The target is a ketosteroid isomerase homolog from Parafilimonas.

Target sequence: MLMAATVNAAFSQNDDKANVLAVERNVADAFSKHSIPTLLAIFTDDATIITPSGQLITKQQLQHRAQPINGLTLSDMQVKIKGNIAIVTGMQTETGKDASGGPYSLKSYFTDVLERKNGAWLITASQATPVQ

Starting antibody Fv, each chain numbered sequentially: VH: DVQLQESGPSLVKPSQTLSLTCSVTGDSSTSYEWSWIRKFPGNRLEYMGYVLLGGITDYNPSLKSRISITRDTSKNQYYLDLNSVTTEDTATYYCANGHFEYWGQGTLVTVSA VL: DIVLTQSPATLSVTPGNSVSLSCRASQSISKYLHWYQQKSHESPRLLIKYASELESGIPSRFRGRGRGTRFRLSINSVETEDFGMYFCQQNLNLPLTFGGGTKLEIK

Modelled complex:
């Protein structure tokens, strides 16, 4: 009992960081490819998302949010594991077409909060702030 | 480009577990989800499920009690286990990346007593 | 599950003529429909993504159109290498689903 719990905790933390980073890459890929089922699978049902333009949206609005995006890449990610909660910070670069059909590119710092549910890490909060 | 190859037994007995491996080679740096699809005699395609790079899985409800899809990202390998097979599971099994841009060559699995 | 109904089941055509294949979804899937070709003894090949976007390396004689519940795949001036099965697939709701296919065969 005690030995098994100790081993699981240590092993879980190393796997947790790798899995959390992989979830972030899955999100970026899903936005880039408009994989709506994948986006819905990655976010919790009660997730809150604050876009770079300051809009507060729910996961049910992700199909609309993805529409202008042609690419989303992430860099400079740092992960902090706090039990069943993970906090990721990093840089995201969003490219796509605006309402007039013109191309855009937008860099933002982001913070994502993930929670562990049923052996997987899911995003429960996300916020991006544009870089000047 | 990405190359995918399925491997595993071509003959499985009823009630056994069908286990297949998808080996991925080439530049997979832009591939983040891996799916299993099967084609039955008569040319019907069925999505079986996927695993994401982050470990999240989804399974077709028709298979949910019998299917498991797992990954070993260090080996770039993705695994299908289908439990309690019957002759109705005879099909050609494919692995594919997300959006099914790249498919393996397929492997025919026959379930026969 | 979203049901995709393809018609016709079989389409016979003389090379050089043009054809159009239909796929109808049981509910709106917006633009999230893809088309695949599968020739005998080959793996499926992605032709069209998001209803109308031609995949890299696919000849321009292939064209997709549609939105919502009704989609079509057109092949202008069919070539002998085009014969085989064609499948539509929706990518909006899990489980992902395929149409029953249209067999394109030589007349």

The structures and binding effects we discuss are computed rather than measured, so any of them could be mistaken.

## Round 1

We begin with VH S31I + VH G98D + VL Y50L. The predicted binding outlook is positive, and this becomes our working design.

VH G98 has no steady partner, whereas aspartate forms a salt bridge with target K33, at the price of sitting near the like charge of target D29. In CDR-L2, leucine keeps the tyrosine's packing against target H34 but gives up its hydrogen bond to the target K33 backbone. VH position 31 makes no lasting contact either way. The salt bridge is a tempting explanation, but the three substitutions arrive together, so none can take the credit.

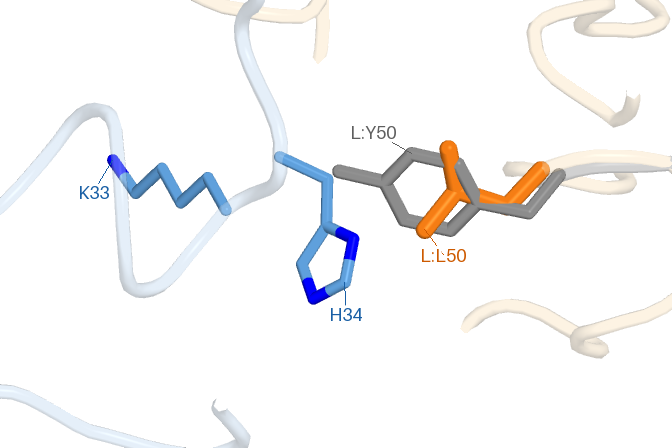
VL Y50L beside target K33 and H34, with the old side chain in gray, the new one in orange and target residues in blue. Throughout, dashed lines are the polar contacts of just the one model drawn; only those that persist from model to model count as bonds in the text.

## Round 2

Next we put VH T30V + VH G54Q + VL L94D on the binder. Predicted affinity falls far below that of the working design.

Beforehand, VH T30 grazes target K33, the VH G54 backbone hydrogen-bonds to target N26, and VL L94 rests on target P37. The variant cannot be placed reliably, so we have no new contacts to read. Crowding at the glycine or a charge against the proline might be responsible. We keep none of the three.

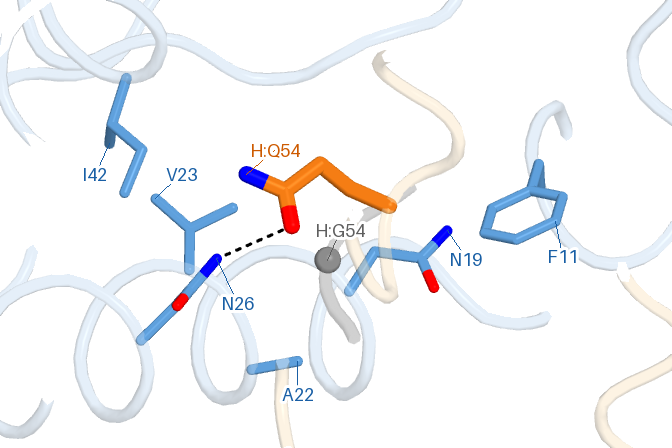
VH G54Q among target N19, A22, V23 and N26.

## Round 3

Carrying VL K31R, the modelled complex appears less stable than the working design, so lysine stays.

This CDR-L1 lysine only brushes target H34. Arginine reaches it with a hydrogen bond, and VH I56 picks up packing against target A41. Both look like gains, so the contacts do not explain the result.

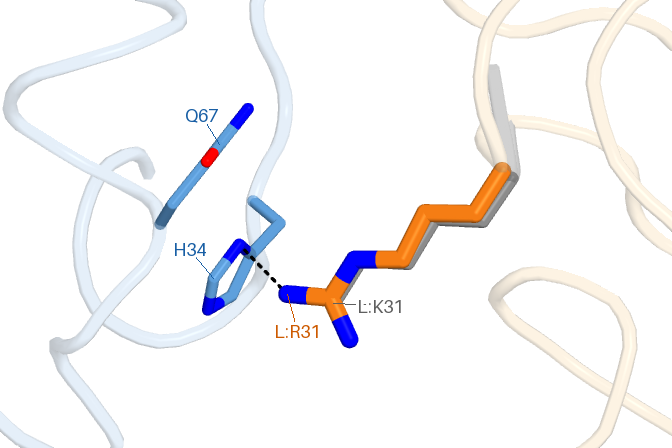
VL K31R near target H34 and Q67.

## Round 4

In the presence of VH Y50F, predicted binding appears greatly enhanced, and we carry this substitution forward.

The CDR-H2 tyrosine only skims target P37, T38 and A41. Without the hydroxyl, the ring settles against A41. VH I56 also gains that alanine, and VL N91 meets target P37. Meanwhile target N26 loses its hydrogen bonds to the VH Y32 and VH G54 backbones, and packs with VH Y32 instead of VH L52. A reasonable inference is that a nonpolar ring suits this patch, where a hydroxyl would be costly to bury without a partner.

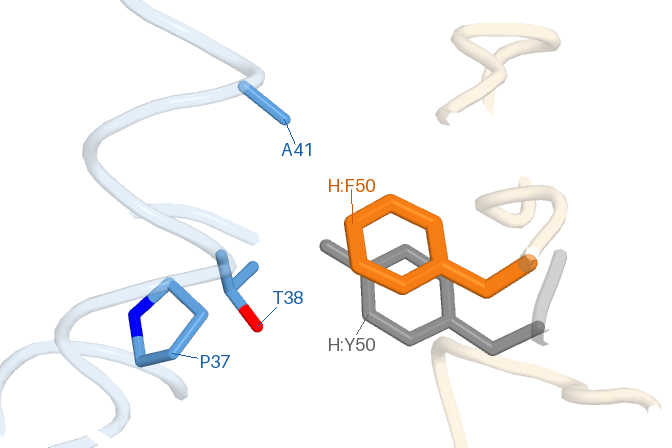
VH Y50F with target P37, T38 and A41.

## Round 5

When introduced into the working design, VL N91I is predicted to impair binding severely, and we drop it.

The CDR-L3 asparagine lies against target P37, while isoleucine hardly reaches it. VL L50 also loses target H34, and the VL L92 backbone loses a hydrogen bond to target Q63, although the earlier contacts with target N26 return. Isoleucine branches close to the backbone, and that shape may fit poorly here despite being more hydrophobic.

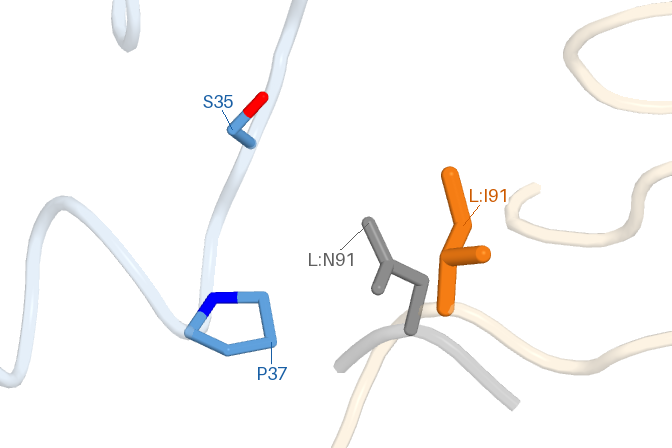
VL N91I next to target S35 and P37.

## Round 6

For VL L96Y, the computed binding outlook is strongly negative, so we retain leucine.

Both side chains pack against target P37, and the differences lie around them. VH F50 comes away from target A41, VL N91 comes away from target P37, and VL Y32 replaces VL L50 on target H34. The larger ring seems to hold its own contact at the expense of others.

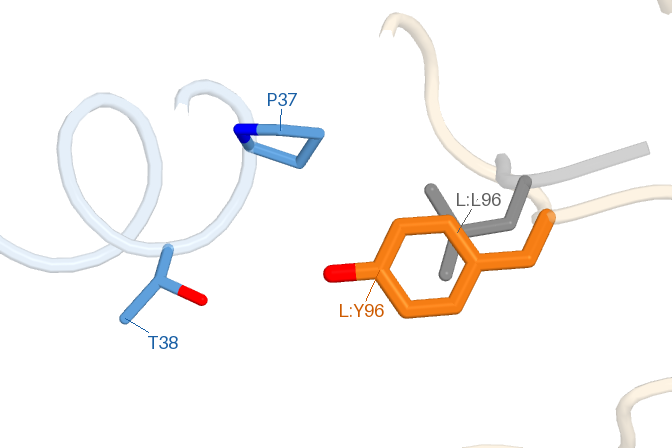
VL L96Y beside target P37 and T38.

## Round 7

Now we place VH I56M + VH D98Y + VL N93M on the binder. Expected affinity decreases sharply relative to the working design, which stays as it is.

VH I56 covers a hydrophobic patch of target V23, A41, I42 and L122. Methionine keeps A41 and L122 and reaches target A120, but leaves V23 and I42. VH D98Y trades the salt bridge with target K33 for packing and a hydrogen bond at target S35. VL N93M exchanges a hydrogen bond to target Q63 for a glancing touch on target P37. Any of these losses could matter, and we cannot separate them.

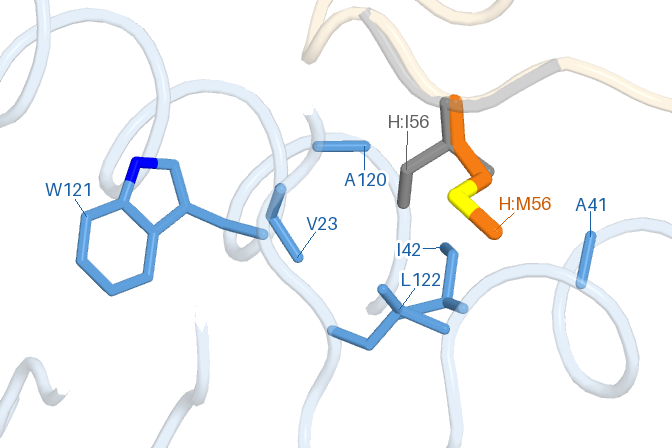
VH I56M among target V23, A41, I42, A120 and L122.

## Round 8

Carrying VH G54D, the predicted complex appears much less stable than the working design, and we keep glycine.

This CDR-H2 glycine sits lightly against target N19, A22 and V23. Aspartate presses on V23, and the framework residue VH R71 loses its hydrogen bond to target N19. A carboxylate is probably unwelcome against valine, and there may be little room for any side chain. The glutamine in round 2 fits that reading, though it does not come alone.

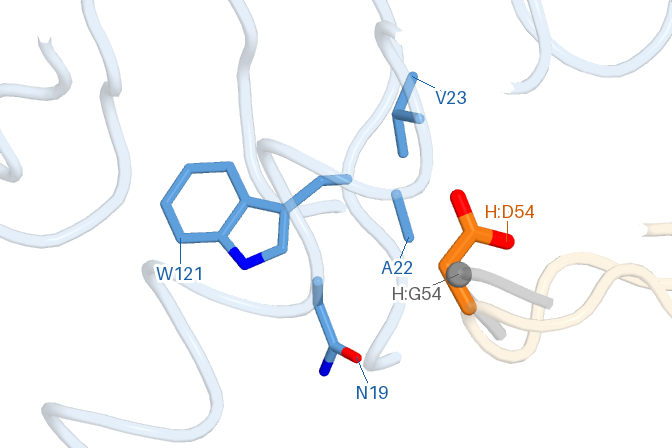
VH G54D with target N19, A22, V23 and W121.

## Round 9

With VL L94I present, modelled binding appears diminished, so leucine remains.

Either isomer contacts target P37 from CDR-L3. Nearby, target Q63 loses its hydrogen bond to the VL L92 backbone and packs with VL Y32 instead. Moving the side chain's branch point may be enough to nudge the loop.

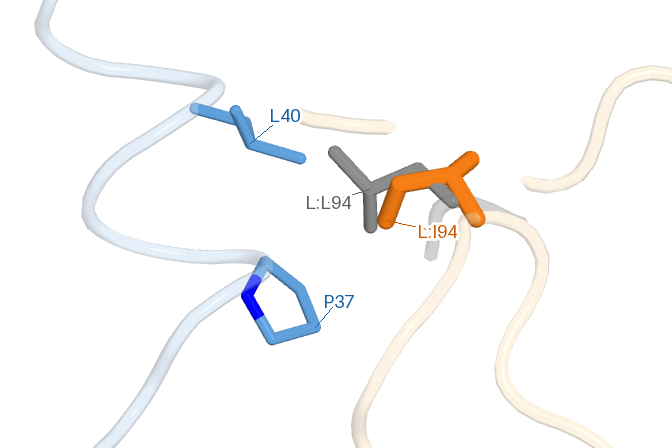
VL L94I near target P37 and L40.

## Round 10

Introduced into this binder, VH L52Y is expected to weaken binding greatly, and we leave it behind.

The CDR-H2 leucine nestles against target T38 and I42. With tyrosine, no trustworthy arrangement of the complex emerges. We can only suspect that a long ring with a polar tip is too much for this space.

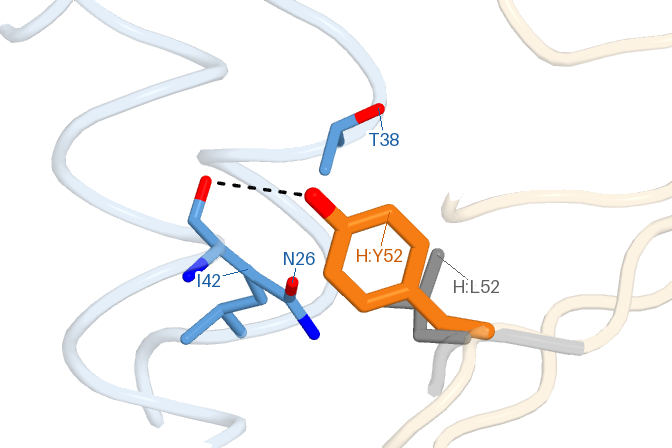
VH L52Y with target N26, T38 and I42.

## Round 11

VL L96W comes next, and its predicted binding outlook is strongly negative. The working design is unchanged.

Leucine sits against target P37, whereas tryptophan merely grazes it and target T38. VH F50 loses target A41, and VH H99 loses a hydrogen bond to the target K33 backbone, while the old target N26 contacts reappear. Both aromatics tried here separate VH F50 from its partner, which suggests a size limit.

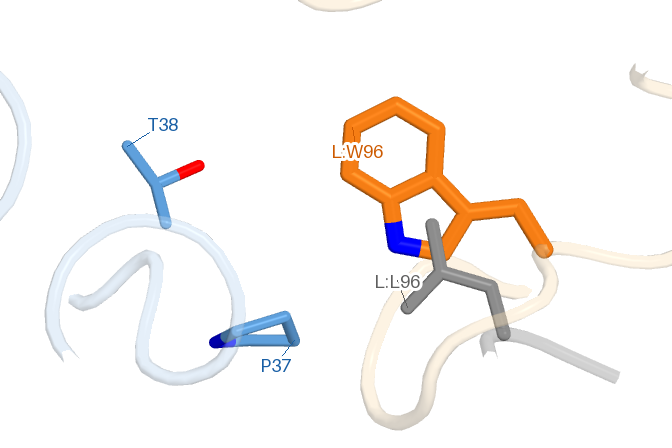
VL L96W beside target P37 and T38.

## Round 12

With VH F50M + VH L52R + VH L53Y on the binder, computed affinity is far lower than the working design's, and we discard the set.

Within CDR-H2, methionine gives up the phenylalanine's hold on target A41, arginine keeps target T38 but loses target I42, and tyrosine firms up a faint contact with target A22. VH E33 gains packing on target T38, but the hydrogen bonds from VH R71 to target N19 and from VL L92 to target Q63 disappear. Lost hydrophobic packing is a plausible cause, though we cannot blame one substitution.

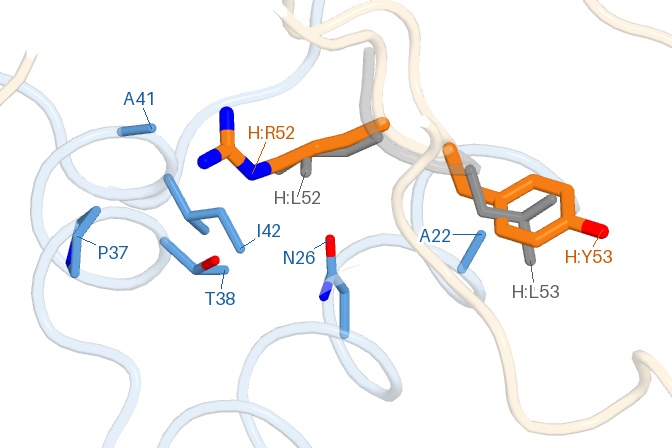
VH L52R + VH L53Y among target A22, N26, T38, A41 and I42.

## Round 13

We return to VL K31R, now alongside VH F50. Carrying it, the modelled complex appears about as stable as the working design, and lysine stays.

This time lysine holds the hydrogen bond to target H34 and arginine only brushes it, the reverse of round 3. VH H99 also loses its bond to the target K33 backbone. Across both rounds, the bond to target H34 is a poor guide to the outcome.

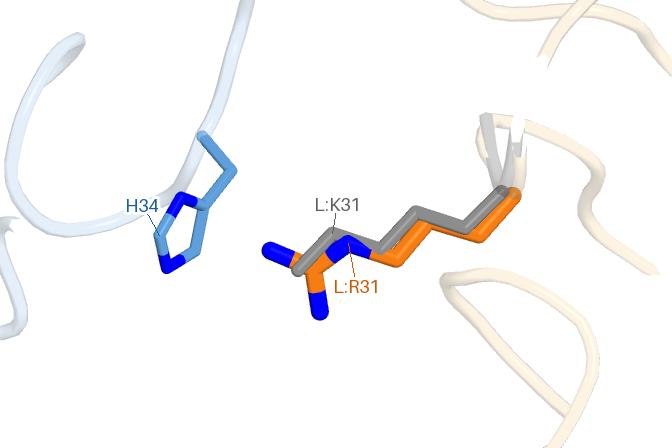
VL K31R next to target H34.

## Round 14

In the presence of VH Y32Q, predicted binding appears essentially unaffected, and we keep tyrosine.

The CDR-H1 ring lies across target R25, N26 and D29. Glutamine still packs against D29 and hydrogen-bonds to the N26 backbone. Elsewhere, the VH L53 backbone bonds to target N26, VL L94 reaches target A41, and VH D98 is no longer close to target D29. Against that, VH R71 loses its bond to target N19, and VH H99 its bond to the target K33 backbone. The gains and losses may roughly cancel.

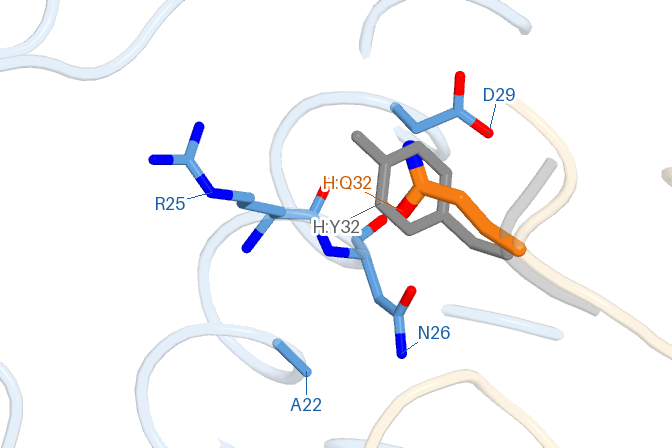
VH Y32Q with target A22, R25, N26 and D29.

## What the predictions favor

The best design overall comes from round 4. It carries VH S31I + VH Y50F + VH G98D + VL Y50L and is predicted to bind far better than the start, with a confidently modelled interface.

Final sequence: VH: DVQLQESGPSLVKPSQTLSLTCSVTGDSSTIYEWSWIRKFPGNRLEYMGFVLLGGITDYNPSLKSRISITRDTSKNQYYLDLNSVTTEDTATYYCANDHFEYWGQGTLVTVSA VL: DIVLTQSPATLSVTPGNSVSLSCRASQSISKYLHWYQQKSHESPRLLIKLASELESGIPSRFRGRGRGTRFRLSINSVETEDFGMYFCQQNLNLPLTFGGGTKLEIK

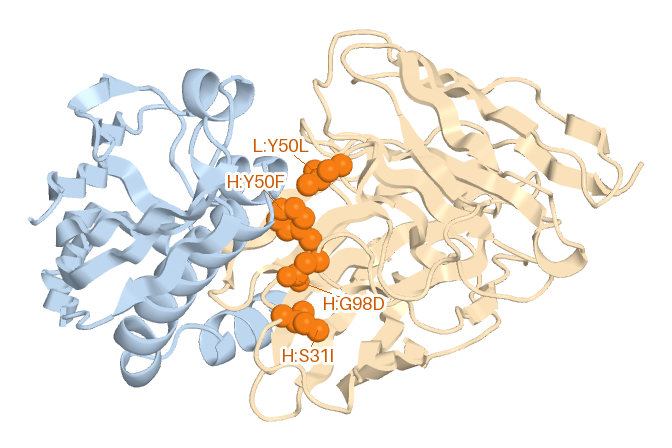
The whole final complex, with the target in pale blue, the binder in pale orange and side chains that differ from the start as orange spheres.

The predictions favor closely fitted nonpolar side chains in CDR-H2: VH F50 on target A41, VH L52 on target T38 and I42, and VH I56 across target V23, A41, I42 and L122. The phenylalanine is the only gain isolated to one substitution. Around target P37, they favor the modest sizes and particular shapes of VL N91, VL L94 and VL L96.

Polar contacts surround this core. VH D98 and VH H99 engage target K33, VH E33 bonds to target T38, VH R71 to target N19, and VL N93 and the VL L92 backbone to target Q63, though none of these positions is tested alone. VH position 32 accepts either tyrosine or glutamine.

The predictions argue against tyrosine at VH 50 or 52, large aromatics at VL 96, isoleucine at VL 91 or 94, and aspartate in place of VH G54. On this target, they reward side chains that fit without disturbing their neighbors more than added bulk or an extra hydrogen bond.